Client: The target is a DUF2505 domain-containing protein from Nocardioides, possibly just one domain of it: MSKNISEKLTYPGTTIEQVLAMYADPAFREEVATYQRAVRSSAELDGVGAGSTARVEIVHGTEQIPSFARKLVGDEIAIVQEETWTSDTHADVRVTIPGKPGDMSGTFDLAQVGDDVVETVALTVKVNIPFVGGKVEDLIAGLLAKALRAENKVGLRWLGVS

My starting nanobody is: DVQLVESGGGLVQPGGSLRLSCAASGDISSIFLGGWYRQAPGKQRELVATITSSDVAVYADSVKGRFTISRDNAKNTVYLQMNSLRPEDTAVYYCNALARTEDYRRLDYWGQGTLVTVSS

Predicted complex (target, then binder):
């Protein structure tokens, strides 16, 4: 059982180099976590573009999560995103929730489309829990989609586009 | 308001080096990206390098390994060290600073440009 996320993050009037510099700046990652009202966050960033890696942890409170999920995850949920950039425009991505079953993986792809940068995010959420895995997959997919939209909004503000 | 003044351009032989400087004056507190662009005759202006306030630098593929962008915050100056210059690097080089207004609109500041000519 699995759920797919497909999101586009658009950065008008920018270059791929500018978007890469933003992603490699720890200040940007901290601003995204703050926008999402994280309890705490960290970013371990090594390099920029091809050959670079990122490990971003954002810890959320569970007050806005449905009660069935709160019983499974407790008072806080940590979401860890690991990016491996195999080129300046492509990253393999893994997302985990420490101590919980499941596997979330996919890709980030950057493209220069005229004067705009478009990032395409494709993630697959798979949770191997009998009977409730589908509901948990739907919840996680929704949370990840909201996080990506927040990232795009913060990025637009950071780059002075919106 | 921010003013940018480039210097360091000139004529150089292939394989040579030049260091471009971009001195910024005025209220620089809103600047979040510095950069260098170039425009060769008959071509569109292209990004050469960009640097964030956290010193994260990104380069166009055509200059990676040959050019280095850096900044000196005490002097409000951004540098472009250009090594192993080639005739195709011949262009007018423009310093750029991006600032953000309080309402999150982007302001682009540009210098007047400095000519770099690479010829034998």
């Amino acid at each position: 059982m699995s759920k797919n996320i497909s999101e586009k993050l658009t950065y008008p009037g920018t270059t791929i180099e500018q978007v890469l510099a933003m992603y490699a700046d720890p200040a940007f990652r901290e601003e995204v976590a703050t926008y999402q009202r994280a309890v705490r966050s960290s970013a371990e960033l090594d390099g920029v573009g091809a050959g670079s890696t990122a490990r971003v942890e954002i810890v959320h409170g569970t007050e806005q999560i449905p009660s069935f999920a709160r019983k499974l995850v407790g008072d806080e949920i940590a979401i860890v995103q690991e990016e491996t950039w195999t080129s300046d425009t492509h990253a393999d991505v893994r997302v985990t929730i420490p101590g919980k079953p499941g596997d979330m993986s996919g890709t980030f792809d950057l493209a220069q489309v005229g004067d705009d940068v478009v990032e395409t995010v494709a993630l697959t959420v798979k949770v191997n829990i009998p009977f409730v895995g589908g509901k948990v997959e739907d919840l996680i997919a929704g949370l990840l989609a909201k996080a990506l939209r927040a990232e795009n909004k913060v990025g637009l503000r950071w780059l002075g586009v919106s | 308001d921010v003013q940018l003044v480039e210097s360091g351009g000139g004529l150089v032989q292939p394989g040579g080096s030049l260091r471009l400087s971009c001195a910024a004056s005025g209220d620089i507190s809103s600047i979040f990206l510095g950069g260098w662009y170039r425009q060769a005759p008959g071509k569109q202006r292209e990004l050469v390098a960009t640097i964030t306030s956290s010193d994260v630098a990104v380069y166009a593929d055509s200059v990676k390994g040959r050019f280095t962008i850096s900044r000196d915050n005490a002097k409000n100056t951004v540098y472009l060290q250009m090594n192993s210059l080639r005739p195709e690097d011949t262009a007018v080089y423009y310093c750029n600073a991006l600032a953000r207004t309080e309402d999150y609109r982007r302001l682009d500041y540009w210098g007047q440009g400095t000519l770099v000519t690479v010829s034998s």

Where does it sit?

Consultant: On a mostly helical patch of the target, spanning E17, Q18, A21, A24 and R157 to L159, bordered by loop residues G13, D25, V48, D88 and G160. Numbering is sequential along each chain, not by an antibody scheme. All structures and ranking changes here are computed, and none is confirmed by measurement.

Client: What about V58K in the binder's CDR2?

Consultant: V58 rests against target E17, L20, A21 and V48. The mutant ranks far worse and yields no reliable pose. A long, charged side chain probably suits this largely nonpolar spot poorly.

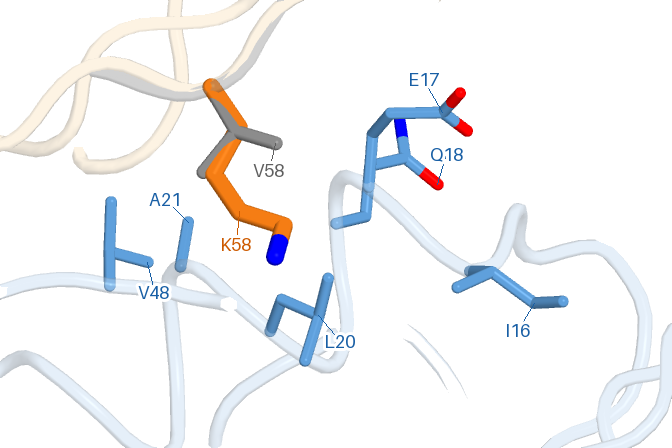
V58K near target E17, L20, A21 and V48, with the old side chain gray, the new one orange and target residues blue. Throughout, dashed lines are the polar contacts of just the one model drawn; the text counts only contacts that most of the models share.

Client: And F32K, in CDR1?

Consultant: F32 lies against target W158 and L159. Lysine ranks far better, making this the running best. K32 keeps only W158, but binder L33 picks up L159, Y104 forms a backbone hydrogen bond with target S162, and R100 gains a salt bridge with E31. The benefit may come from these surrounding adjustments.

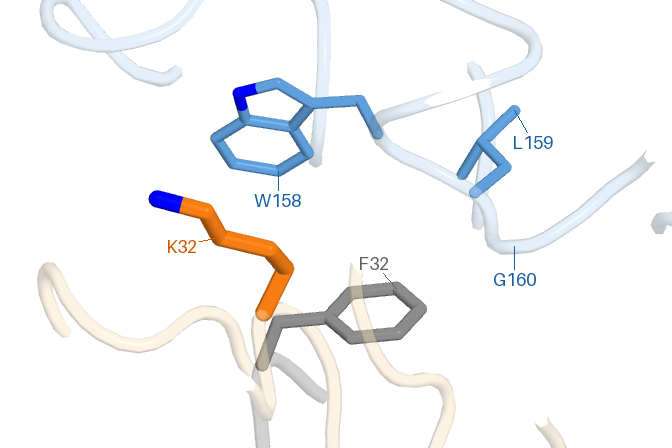
F32K beside target W158, L159 and G160.

Client: Keeping K32, how does V58Y fare?

Consultant: Here V58 touches target E17, A21 and V48. Tyrosine ranks far worse. It retains only V48, while binder T50 loses E17 and Y37 loses its hydrogen bond to Q18. As with lysine, the side chain may be too large.

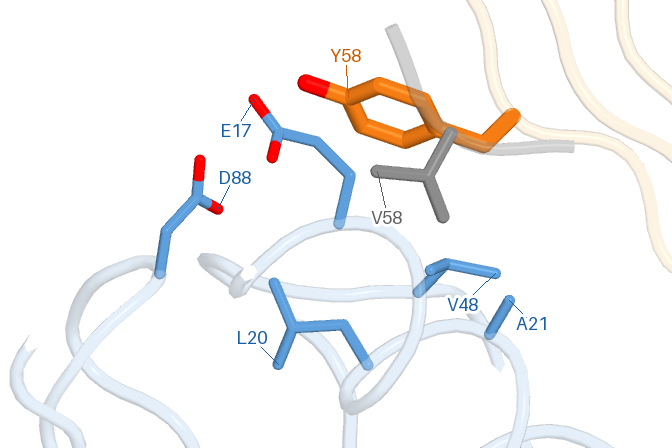
V58Y among target E17, L20, A21, V48 and D88.

Client: What of K32F, T50L and Y59H together?

Consultant: K32 contacts target W158; in CDR2, T50 meets E17 and Q18, and Y59 grazes E17. This mutant ranks better and becomes the running best. F32 regains L159, L50 covers E17 and Q18, and H59 has no lasting contact. Binder R100 now lies against W158 and hydrogen-bonds to its backbone. Leucine may suit the carbon stems of E17 and Q18, but no substitution can be credited alone.

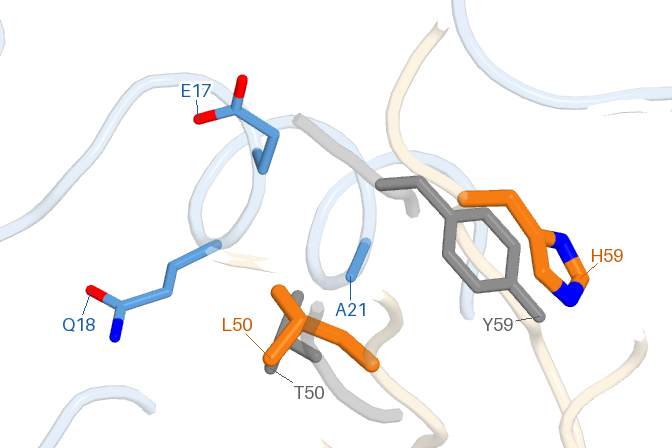
T50L and Y59H near target E17, Q18 and A21.

Client: From there, L33Y, S54P and Y104L?

Consultant: L33 touches target Q18, S54 hydrogen-bonds to D25, and Y104, in CDR3, leans on R157. The combination ranks far worse, with no dependable placement. Proline lacks serine's hydroxyl and constrains the loop, though any of the three could be responsible.

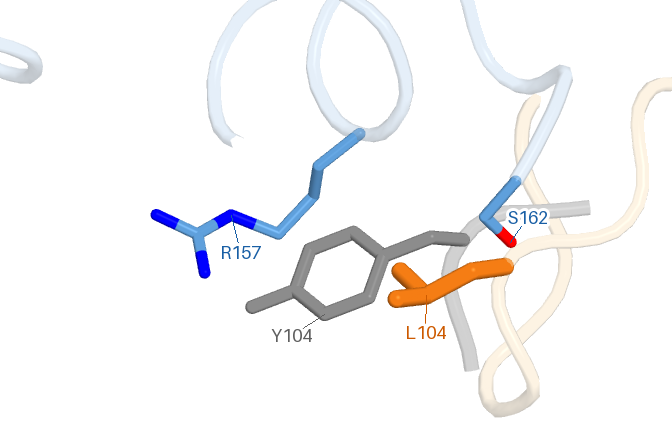
Y104L beside target R157 and S162.

Client: How about R106H alone?

Consultant: R106, in CDR3, hydrogen-bonds to the backbone of target G13 and lies against G160, with which it also shares a backbone hydrogen bond. Histidine ranks far worse, leaving the pose uncertain. It is shorter and mostly neutral, so it probably cannot replace arginine's reach to G13.

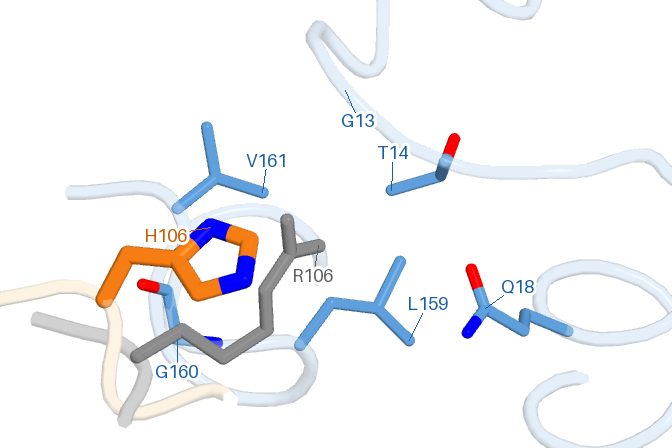
R106H near target G13, T14, L159 and G160.

Client: And Y104Q?

Consultant: Y104 rests on target R157. With glutamine, the design ranks far worse. Q104 finds no consistent partner, and binder R100 loses its hydrogen bond to W158; new contacts elsewhere do not compensate. A broad ring probably offers arginine a better surface than a flexible amide does.

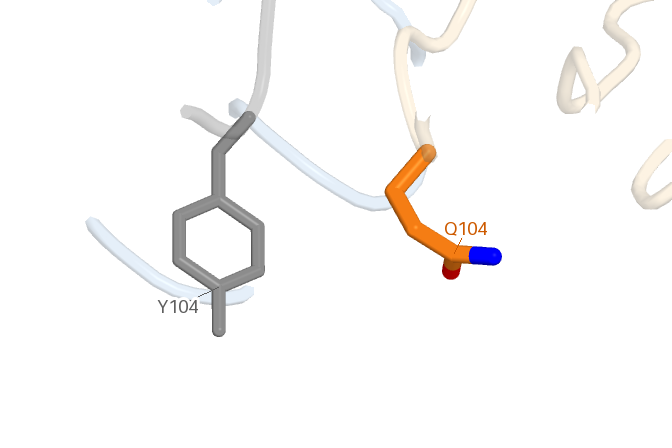
Y104Q, with no target residue close enough to be drawn.

Client: What does L33V do?

Consultant: It replaces the leucine touching target Q18, and ranks far worse. V33 contacts W158 instead, while binder F32 loses L159 and R100 loses its bond to W158. Valine is nonpolar too, so leucine's length and shape seem to matter.

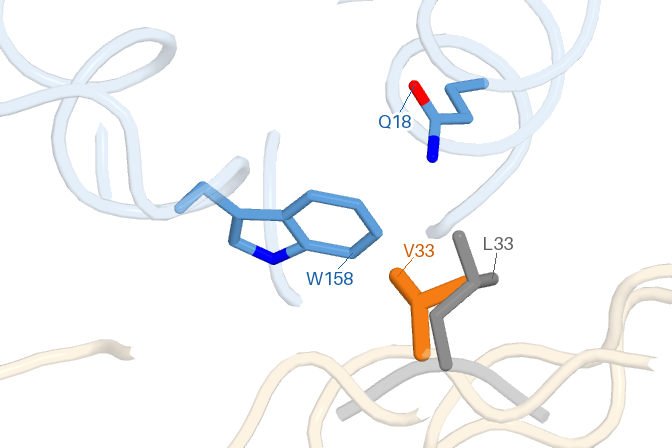
L33V with target Q18 and W158.

Client: Suppose V58K comes with L98Y and Y104H?

Consultant: V58 meets target E17, A21 and V48, L98 in CDR3 brushes Q18, and Y104 contacts R157. The mutant ranks far worse. The binder shifts: K58 forms a salt bridge with D88, and Y98 touches Q18 and L159, hydrogen-bonding to the latter's backbone. However, H104 sits free, and binder F32, L47 and L50 lose contacts. The new polar bonds apparently cannot make up for the disturbed fit.

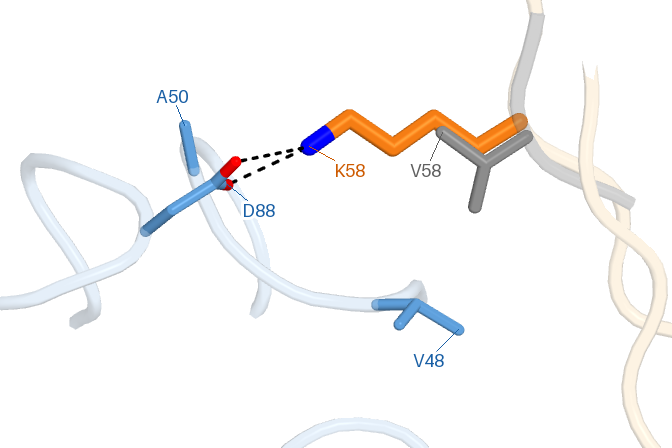
V58K near target V48, A50 and D88.

Client: What about L33K, Y104Q and R106P?

Consultant: The original residues contact target Q18, R157, and G13 with G160, respectively. Replacing them ranks far worse, and no trustworthy pose emerges. Y104Q is already costly alone, and proline has neither arginine's reach nor a backbone NH to donate.

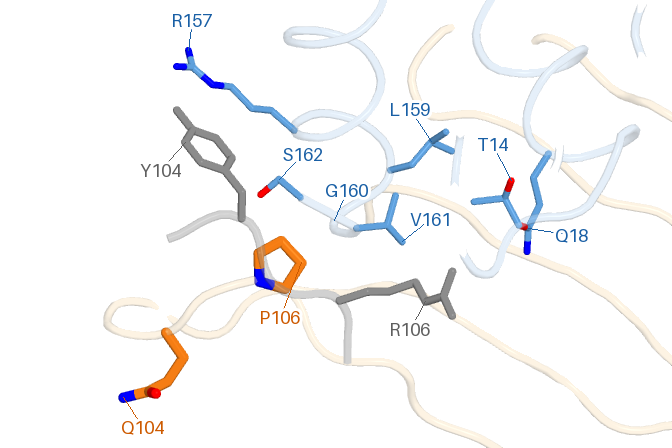
R106P and Y104Q near target R157, L159 and G160.

Client: And F32P, L33S and Y104F?

Consultant: F32 covers target W158 and L159, L33 meets Q18, and Y104 meets R157. This set ranks far worse. P32 and S33 make no stable contact, and F104 only skims R157. Shrinking both CDR1 side chains probably removes needed surface, so the role of tyrosine's hydroxyl remains unclear.

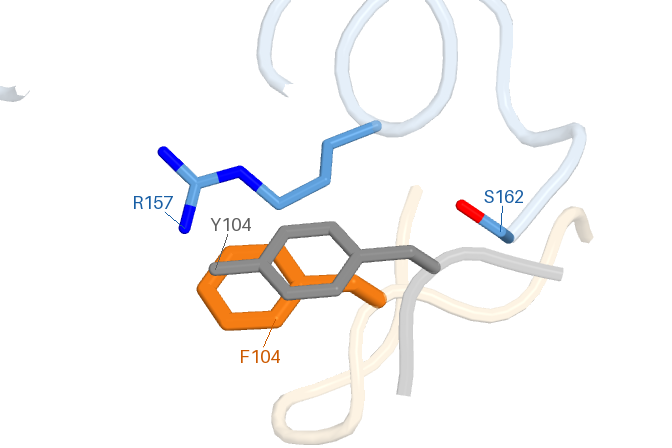
Y104F beside target R157 and S162.

Client: How do S54F, A57G and R106Y fare?

Consultant: S54 bonds to target D25, neighboring A57 just reaches V48, and R106 engages G13 and G160. The result ranks far worse, without a credible pose. Phenylalanine cannot hydrogen-bond to D25 through its side chain, and tyrosine may fit arginine's place poorly, but the effects cannot be separated.

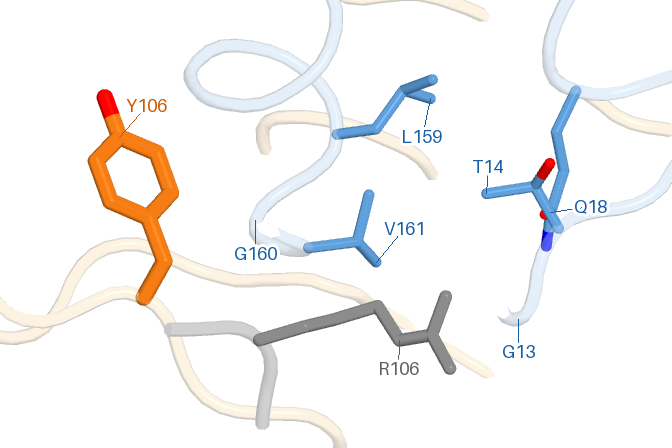
R106Y near target G13, T14, L159 and G160.

Client: What happens with T52V, L98I and R106Q?

Consultant: T52, in CDR2, touches target A21 and hydrogen-bonds to D25; L98 grazes Q18; R106 holds G13 and G160. Together these rank far worse, and the placement is unresolved. Valine keeps threonine's shape without its hydroxyl, and glutamine lacks arginine's length and charge. Either could contribute.

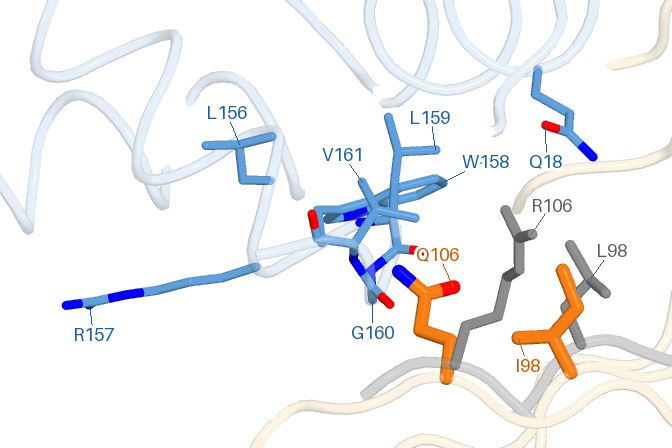
R106Q and L98I near target Q18, L159 and G160.

Client: And F32I, L50T and Y104G?

Consultant: F32 contacts target W158 and L159, L50 contacts E17 and Q18, and Y104 contacts R157. The mutant ranks far worse. In a shifted pose, T50 keeps both partners, but I32 hardly reaches W158 and G104 has no steady partner. Binder R100 releases W158, and R106 loses its G13 bond. Removing both rings may loosen this side of the interface.

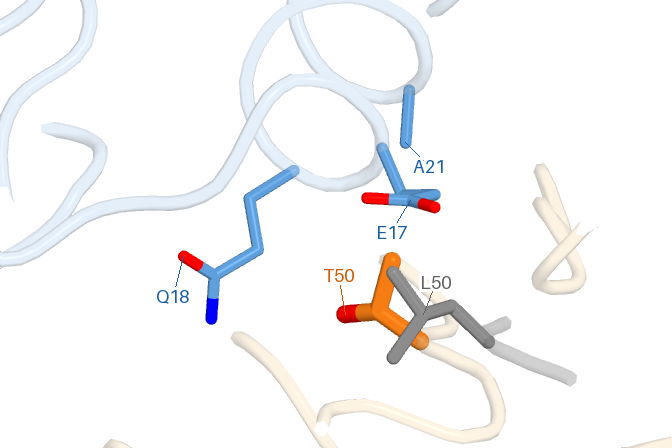
L50T beside target E17, Q18 and A21.

Client: What about L50T, V56N and Y104G?

Consultant: L50 lies against target E17 and Q18, V56 in CDR2 against A24 and D25, and Y104 against R157. This ranks far worse, with no convincing pose. Losing the tyrosine ring and making two nonpolar contacts polar are both plausible causes.

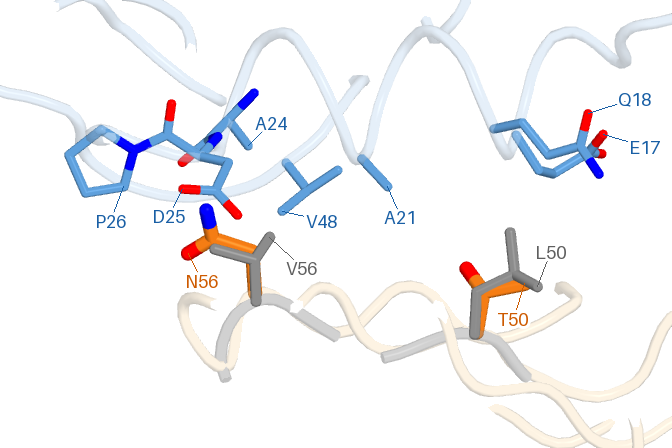
L50T and V56N near target E17, Q18, A24 and D25.

Client: Which design comes out best overall?

Consultant: The one carrying T50L and Y59H, with F32 restored. It ranks far better than the start, and its predicted interface is confident: DVQLVESGGGLVQPGGSLRLSCAASGDISSIFLGGWYRQAPGKQRELVALITSSDVAVHADSVKGRFTISRDNAKNTVYLQMNSLRPEDTAVYYCNALARTEDYRRLDYWGQGTLVTVSS

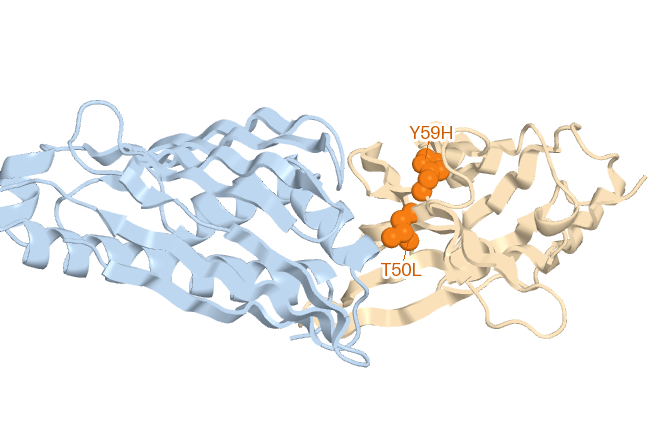
The final complex, with the target pale blue, the binder pale orange and side chains differing from the start as orange spheres.

Client: So what does this target want from a binder?

Consultant: The predictions favor nonpolar side chains along the helix from target E17 to A24: leucines at binder 33, 47 and 50, and compact valines at 56 and 58. The L50 gain is seen only alongside H59. Binder T52 and S54 supply hydroxyls for target D25, though neither is changed alone.

Around target R157 to G160, they favor tyrosine at binder 104, arginine at 106 reaching G13, and R100 against W158. Position 32 accommodates phenylalanine or lysine, both long enough to lie against W158.

They disfavor bulk or positive charge at 58, shortening L33, and replacing Y104 or R106. New polar bonds appear to be a poor trade when they disrupt this fit.